# Shaping a nanobody against a synaptotagmin-16-like protein

A tryptophan, with its broad aromatic ring, sits on a strand in the binding site of this arthropod synaptotagmin-16-like protein. The binder is a 126-residue nanobody, numbered sequentially along its chain. All structures and binding effects here are computed, not measured at the bench.

Target: MERAKSYRLCTEPILWCFQRAVGRGSGASSPVVTSAGSARTLPRWGAPGLLLGLQYSRTTGRLAAEVVKGSHFRSNSGSRAPDTYVRLLLVSSSGSELASGKTSVRRAQINPLFRETLMFQLPLFQFSDVSLIVSVYNKRTMRKRDLIGWFGLGHSSTSSEERRHWADARDAQGVQICRWHLLSAE

Starting nanobody: QVQLQESGGGLVQAGGSLRLSCAASERTFSKYIAGWFRQGPGKEREFAAAISRSGRYTYYADSVKGRFTISRDNDKNTVYLQMNSLKPDDTAVYYCAAASSRILIYEMTPEFVDYWGQGTQVTVSS

Predicted starting complex, target first:
């Protein structure tokens, strides 16, 4: 009988994930998150960010990547809140696409709530050799991509935070690890 | 209206090195992802390397990874390709490319290239 595996979401059932994602910032300008029941800043300096949950089963090789929510998403063209979706791309060490998927579109929200999970098959022996590329797009007409920002985890991690999250998810024995990631505008 | 001009091609023996340069006509070049493609005899143009606007992120085709290094100098509006340990299979016309900043370097395909250079021949003899 299968138990309720669907409840390991970053924002609702795992308090430590929420506290680590929005808790004490690493910069002097970051506010201290209190236990008063509201997150004040979701990333610590207003830069665009995405809360990503990773859950990995070493036994099955299944990687569940939950796109939880975004923060401070802005279009390149100005003042309107963008219509956004998130694309996840799993690539080999050679750069070949292994798998991809995307969320549904969240319309006119600078802080969208997605709570969508994409599943990837990733055998343990390949875990250190692949990269998960996470990109946020402003939905446009179908002829043009409009990147808001991105980050990468795994082999080609964009920063130490991405590198740590990837390693922690591998070693968490099936527990979901949720972390905030800053989007690179590059 | 970015114009791209490659230089540095030529004949080289296997195991040798060449450095290609791509000079851009406009300072707006710094707002584009840049890359190198190559086309061997009787083959389609294929991706070799890409570099982000700032130069912080690079991406390579498997066939050249570890041997080729892409870099850029935005003050000189120039992108470079350092090619080491060259093999006869590297013989091709090498094209500089500039693509919209609204894509990832992992999305660098001919479809997304806005501007191409004229190409420079690289010939690797055995």
């Amino acid at each position: 009988m299968e138990r309720a595996k669907s409840y390991r979401l970053c924002t609702e059932p795992i308090l430590w994930c929420f506290q680590r994602a929005v808790g004490r910032g690493s910069g002097a300008s970051s506010p201290v998150v209190t236990s008063a029941g509201s997150a004040r800043t979701l990333p610590r300096w207003g830069a665009p960010g995405l809360l990503l949950g990773l859950q990995y089963s070493r036994t099955t090789g299944r990687l569940a990547a939950e796109v939880v929510k975004g923060s401070h998403f802005r279009s390149n063209s100005g003042s309107r809140a963008p219509d956004t979706y998130v694309r996840l791309l799993l690539v080999s060490s050679s750069g070949s696409e292994l798998a991809s998927g995307k969320t549904s579109v969240r319309r006119a929200q600078i802080n969208p709530l997605f709570r969508e999970t994409l599943m990837f098959q990733l055998p343990l022996f390949q875990f250190s050799d692949v990269s998960l590329i996470v990109s946020v797009y402003n939905k446009r007409t179908m002829r043009k991509r409009d990147l808001i920002g991105w980050f990468g985890l795994g082999h080609s991690s964009t920063s130490s935070e991405e590198r740590r999250h990837w390693a922690d998810a591998r070693d968490a024995q099936g527990v979901q690890i949720c972390r905030w990631h800053l989007l690179s505008a590059e | 209206q970015v114009q791209l001009q490659e230089s540095g091609g030529g004949l080289v023996q296997a195991g040798g090195s060449l450095r290609l340069s791509c000079a851009a006509s406009e300072r707006t070049f710094s707002k584009y992802i840049a890359g190198w493609f190559r086309q061997g005899p009787g083959k389609e143009r294929e991706f070799a390397a890409a570099i982000s606007r700032s130069g912080r992120y690079t991406y390579y085709a498997d066939s050249v990874k570890g041997r080729f290094t892409i870099s850029r100098d935005n003050d000189k509006n120039t992108v470079y390709l350092q090619m080491n340990s060259l093999k006869p299979d590297d013989t091709a016309v090498y094209y500089c490319a500039a693509a919209s900043s609204r894509i990832l370097i992992y999305e660098m395909t001919p479809e997304f290239v806005d501007y191409w250079g004229q190409g420079t021949q690289v010939t690797v003899s055995s």

The nanobody's CDR3 covers that tryptophan, Trp150, and reaches target Arg145 and Asp146, while CDR2 surrounds the target's last residue, Glu186. Each round mutates the current lead, the best design so far.

## Round 1: p.Arg53Trp + p.Ser100Thr + p.Glu107Asp

The modelled interface of p.Arg53Trp + p.Ser100Thr + p.Glu107Asp is likely worse than the current lead's. In the lead, binder Arg53 hydrogen-bonds to the backbone of target Ala185, and Ser100 has no steady contact. CDR3's Glu107 forms salt bridges with target Arg87 and Arg145 and a hydrogen bond with Tyr137. The shorter aspartate may fall short of these partners, but the variant cannot be placed reliably.

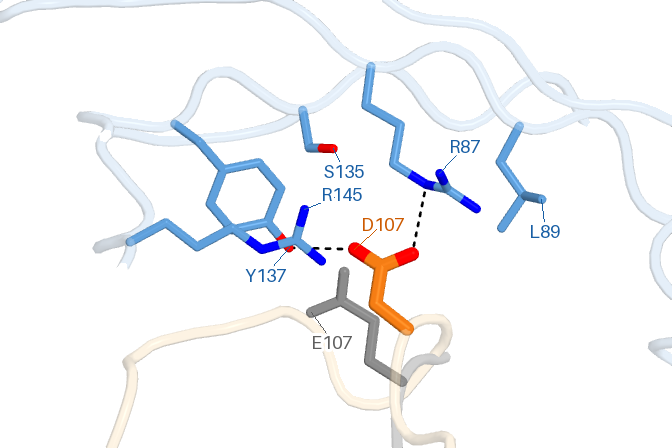
The p.Glu107Asp mutation, old side chain gray and new orange, with target Arg87, Tyr137 and Arg145 in blue. Throughout, dashed lines are the polar contacts of just the one model drawn; some don't hold up in repeat predictions, and the text doesn't count them.

## Round 2: p.Arg56Met + p.Arg102Glu + p.Leu104Ala

The p.Arg56Met + p.Arg102Glu + p.Leu104Ala variant is expected to bind far more weakly than the current lead. Binder Arg56 only grazes the target, but Arg102 pairs with target Asp146, and Leu104 rests against Leu147 and Trp150. Reversing a charge and trimming a hydrophobic side chain could both hurt, though no dependable pose emerges.

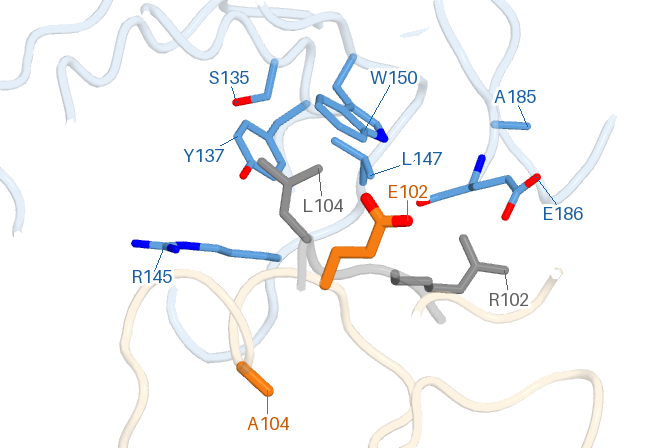
The p.Arg102Glu + p.Leu104Ala mutations, overlaid on the earlier pose, near target Arg145, Leu147 and Trp150.

## Round 3: p.Tyr59Leu + p.Glu107Leu

With p.Tyr59Leu + p.Glu107Leu, the nanobody is predicted to bind much less strongly. Leucine can reproduce neither binder Tyr59's hydrogen bond to the target Gly95 backbone nor Glu107's salt bridges. Either loss might matter, and the variant's placement is uncertain.

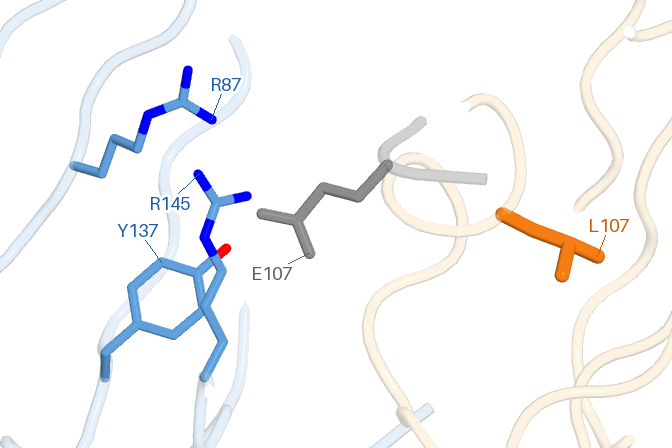
The p.Glu107Leu mutation, overlaid on the earlier pose, with target Arg87, Tyr137 and Arg145.

## Round 4: p.Lys31Arg + p.Leu104Thr

The predicted affinity of p.Lys31Arg + p.Leu104Thr rises above the current lead's, and both mutations carry forward. Neither residue at CDR1 position 31 contacts the target steadily. Binder Thr104, smaller and more polar than leucine, still meets target Leu147 and Trp150, while Arg102 loses its salt bridge. These contacts do not explain the gain.

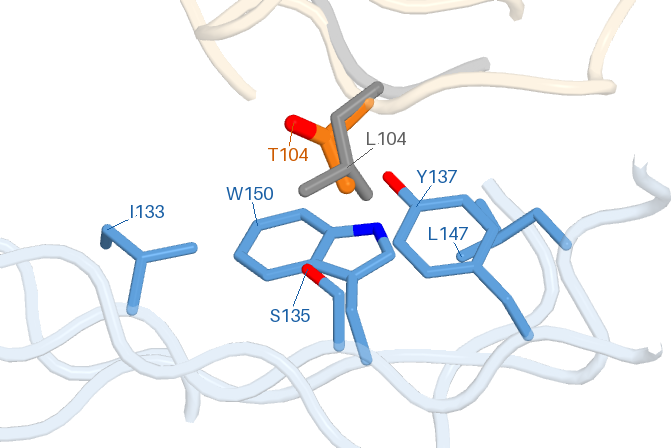
The p.Leu104Thr mutation beside target Leu147 and Trp150.

## Round 5: p.Arg53Ser

The modelled p.Arg53Ser interface is likely about equal to that of the current lead, which stays. Binder Ser53 gives up the hydrogen bond to target Ala185 and only brushes Glu186. That bond seems dispensable, or is offset by Arg102 regaining a backbone bond to target Leu147.

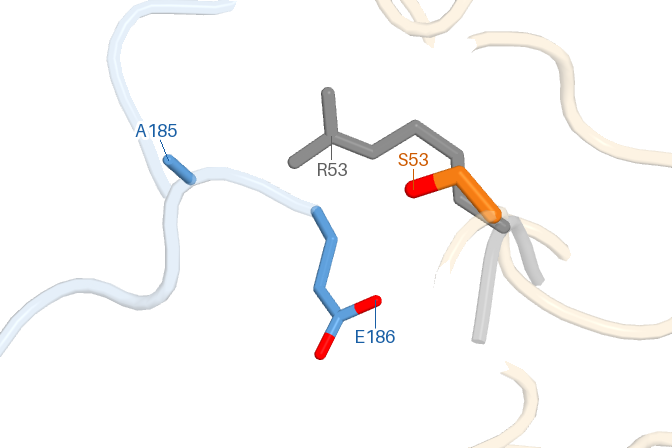
The p.Arg53Ser mutation beside target Ala185 and Glu186.

## Round 6: p.Tyr106Leu

The p.Tyr106Leu variant is predicted to show far weaker binding than the current lead. Binder Tyr106 lies against target Ile133 and Trp150, whereas leucine reaches only Ile133. This single mutation suggests that hydrophobicity is not enough here, and that the ring's contact with Trp150 matters.

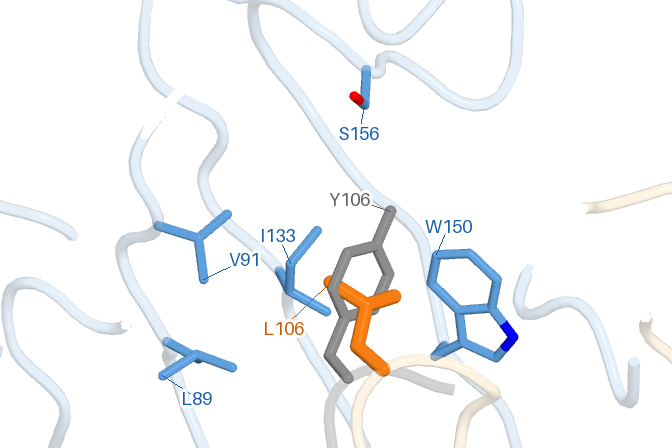
The p.Tyr106Leu mutation with target Ile133 and Trp150.

## Round 7: p.Ser52Tyr

Given p.Ser52Tyr, the nanobody is expected to bind less strongly. Binder Ser52 hydrogen-bonds to target Glu186. Tyrosine bonds to Trp150 instead, and neighboring Ser54 loses its backbone bond to Glu186. The bulky ring apparently disturbs CDR2's hold on the target's terminus.

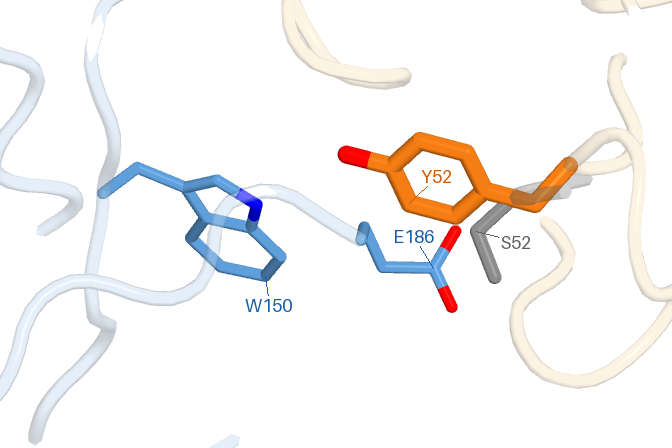
The p.Ser52Tyr mutation with target Trp150 and Glu186.

## Round 8: p.Gly55Arg + p.Phe112Leu

The computed affinity of p.Gly55Arg + p.Phe112Leu sinks below the current lead's. Binder Gly55 and Phe112 lightly touch target Glu186 and Arg145, respectively, and neither replacement keeps a steady contact. Losing glycine's flexibility or phenylalanine's ring may outweigh the bonds that Arg102 recovers.

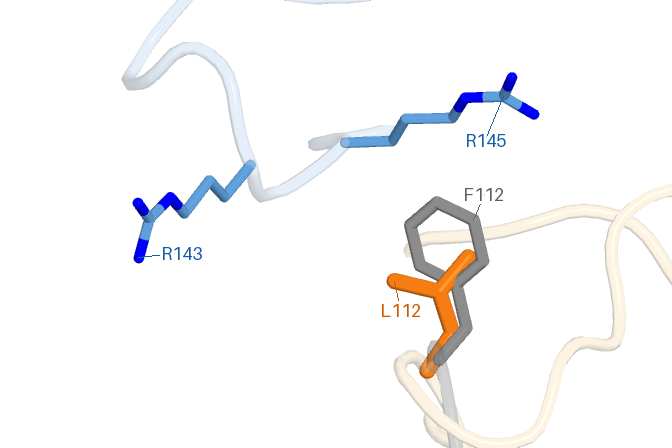
The p.Phe112Leu mutation near target Arg143 and Arg145.

## Round 9: p.Ser54Glu

The modelled p.Ser54Glu interface is likely better, making this the current lead. Binder Glu54 loses serine's side-chain hydrogen bond to target Glu186 and brings a like charge close to it. However, its backbone bond survives, and Gly55 and Arg56 add their own. A better-seated CDR2 backbone plausibly outweighs the repulsion.

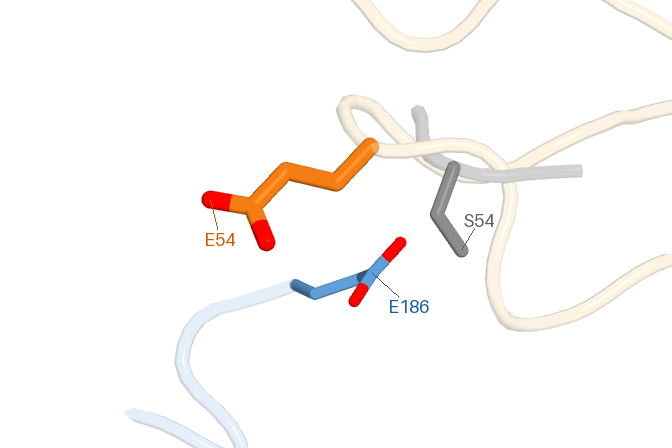
The p.Ser54Glu mutation beside target Glu186.

## Round 10: p.Arg56Lys + p.Ser101Arg + p.Arg102Asn

The p.Arg56Lys + p.Ser101Arg + p.Arg102Asn variant is expected to bind more weakly than the current lead. Binder positions 55 and 56 lose their backbone bonds to target Glu186, and position 101 loses its faint contacts. Neutral Asn102 still touches target Asp146 and Leu147, but without arginine's salt bridge or hydrogen bonds. Either loop could be responsible.

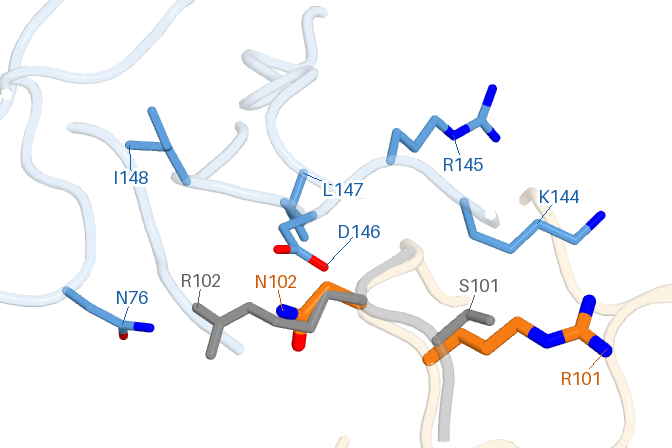
The p.Ser101Arg + p.Arg102Asn mutations near target Arg145, Asp146 and Leu147.

## Round 11: p.Gly55Asn + p.Arg56Leu

With p.Gly55Asn + p.Arg56Leu, binding is predicted to be much weaker. Both CDR2 positions lose their backbone bonds to target Glu186, although Leu56 still leans on it. Since these bonds need no side chain, a change in loop shape or placement is a plausible cause.

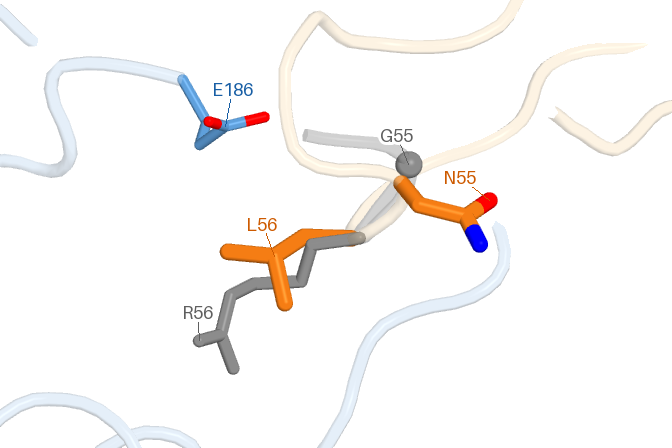
The p.Gly55Asn + p.Arg56Leu mutations near target Glu186, with the old binder overlaid on the new pose.

## Round 12: p.Tyr59Met + p.Thr104Val + p.Glu107Trp

The predicted affinity of p.Tyr59Met + p.Thr104Val + p.Glu107Trp falls far below the current lead's. Valine resembles binder Thr104 in shape, but methionine lacks Tyr59's hydroxyl, and tryptophan puts uncharged bulk where Glu107 pairs with two target arginines. Without a trustworthy pose, these remain suspicions.

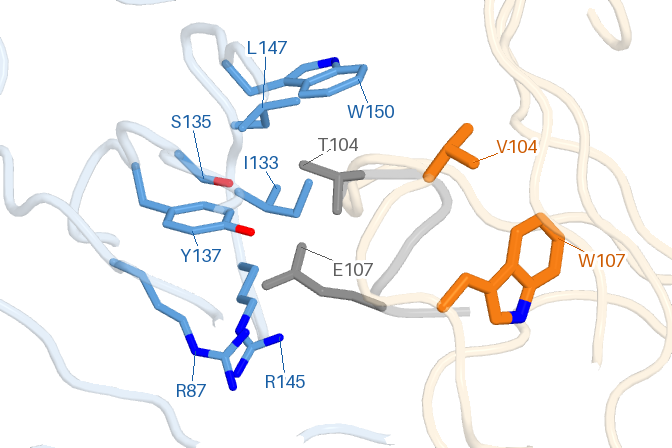
The p.Thr104Val + p.Glu107Trp mutations, overlaid on the earlier pose, with target Arg87, Arg145, Leu147 and Trp150.

## Round 13: p.Glu54Leu + p.Arg56Pro + p.Glu111Met

The modelled interface of p.Glu54Leu + p.Arg56Pro + p.Glu111Met is likely worse than the current lead's. Binder Leu54 keeps its backbone bond to target Glu186 and Arg53 gains one, but positions 55 and 56 lose theirs. Proline, having no amide hydrogen to donate, may be the problem. Position 111 loses only a marginal contact with target Lys144.

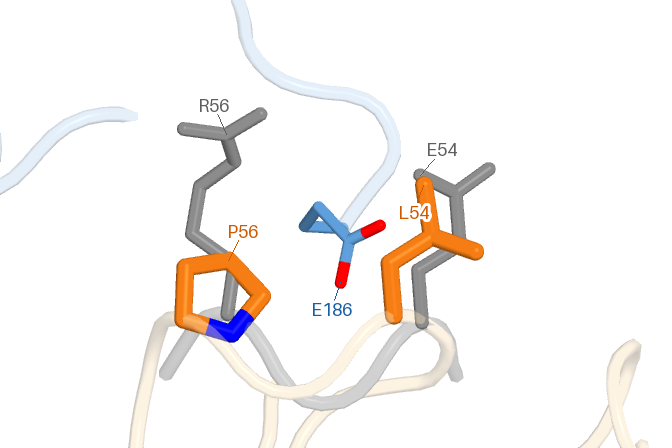
The p.Glu54Leu + p.Arg56Pro mutations beside target Glu186.

## Round 14: p.Glu54Ser + p.Tyr57Phe + p.Thr104Phe

The p.Glu54Ser + p.Tyr57Phe + p.Thr104Phe variant is predicted to bind more strongly, and it becomes the current lead. Binder Ser54 restores its side-chain bond to target Glu186, while the backbone bonds from positions 55 and 56 disappear. Phe57 keeps tyrosine's contacts with target Trp150, Thr158 and Glu186. Phe104 extends beyond Leu147 and Trp150 to Ile133 and Ser135. Fuller coverage of this largely hydrophobic patch may help, but no variant isolates it.

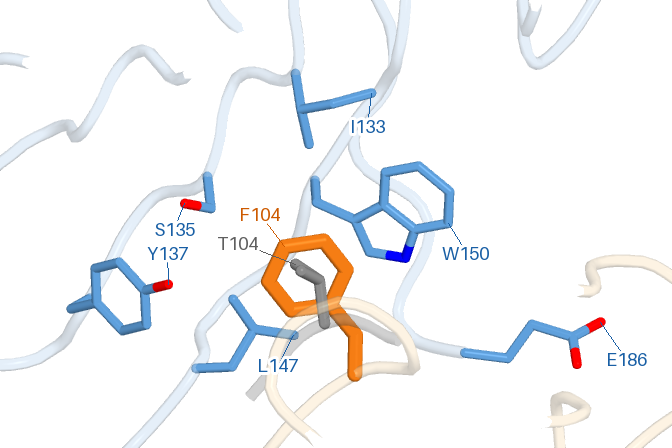
The p.Thr104Phe mutation with target Ile133, Ser135, Leu147 and Trp150.

## Round 15: p.Arg102Glu

With p.Arg102Glu, the nanobody is expected to bind less strongly. Binder position 102 keeps its backbone bond to target Leu147 but trades a salt bridge with Asp146 for one with Arg143. The new pairing seems a poorer one, perhaps because it leaves an acid near Asp146.

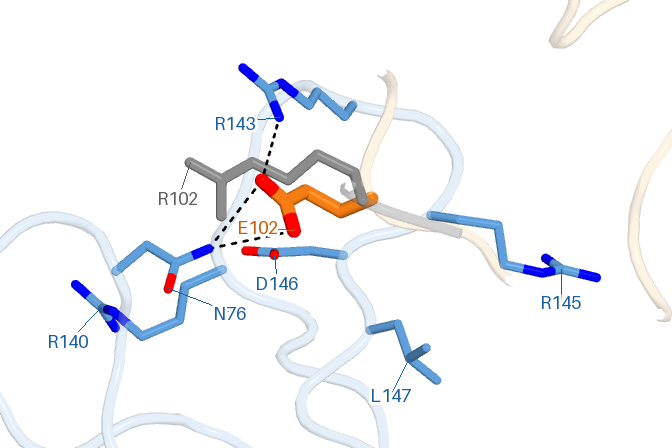
The p.Arg102Glu mutation with target Arg143, Asp146 and Leu147.

## Round 16: p.Phe104Trp + p.Tyr106Phe

The computed affinity of p.Phe104Trp + p.Tyr106Phe drops far below the current lead's. In the lead, both binder rings meet target Ile133 and Trp150. Tryptophan may overfill that space, or Tyr106's hydroxyl may matter, but there is no reliable pose to settle it.

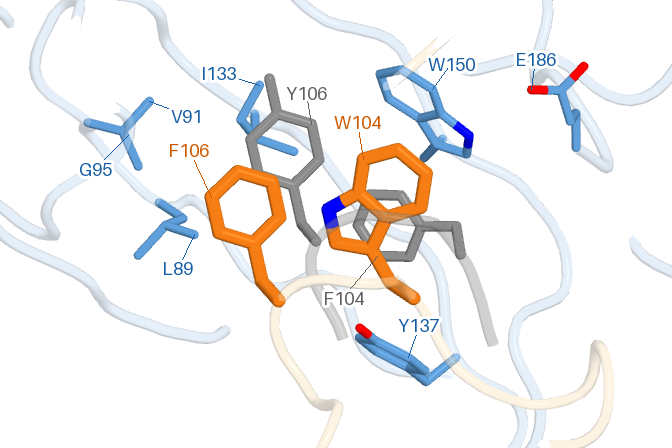
The p.Phe104Trp + p.Tyr106Phe mutations, with target Ile133, Tyr137 and Trp150.

## The final design

The best design overall comes from round 14 and differs from the start by p.Lys31Arg + p.Tyr57Phe + p.Leu104Phe. It is predicted to bind far better than the start, with a confidently modelled interface.

Final nanobody: QVQLQESGGGLVQAGGSLRLSCAASERTFSRYIAGWFRQGPGKEREFAAAISRSGRFTYYADSVKGRFTISRDNDKNTVYLQMNSLKPDDTAVYYCAAASSRIFIYEMTPEFVDYWGQGTQVTVSS

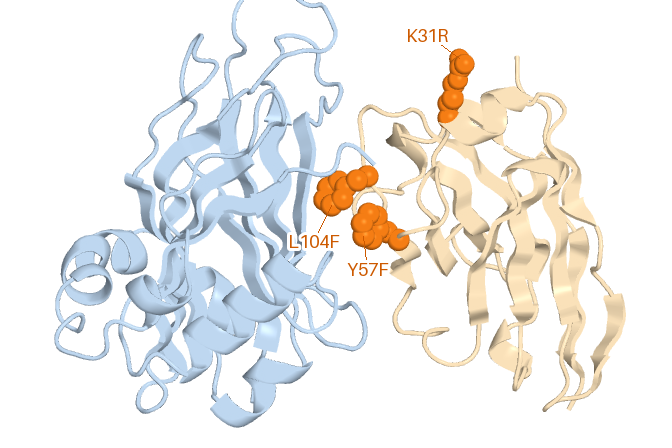
The whole final complex, target pale blue and binder pale orange, with side chains that differ from the start as orange spheres.

## What this target wants

The predictions favor aromatic rings around target Trp150, supplied by binder Phe57, Phe104 and Tyr106. The evidence is clearest for Tyr106, since both phenylalanines arrive together.

In CDR3, they favor arginine at 102, facing target Asp146, and glutamate at 107, facing Arg145 and Tyr137. Every replacement of Glu107 fares worse, though always alongside other mutations. The same caveat applies to Tyr59, which bonds to the target's Gly95 backbone.

Around target Glu186, the predictions favor a small hydrogen-bonding Ser52 and an unchanged Gly55 and Arg56, although those two are never tested alone. Position 53 tolerates serine, and position 54 accepts serine or glutamate. They disfavor a bulky ring at 52, an acid at 102, leucine at 106, and tryptophan at 104 combined with phenylalanine at 106.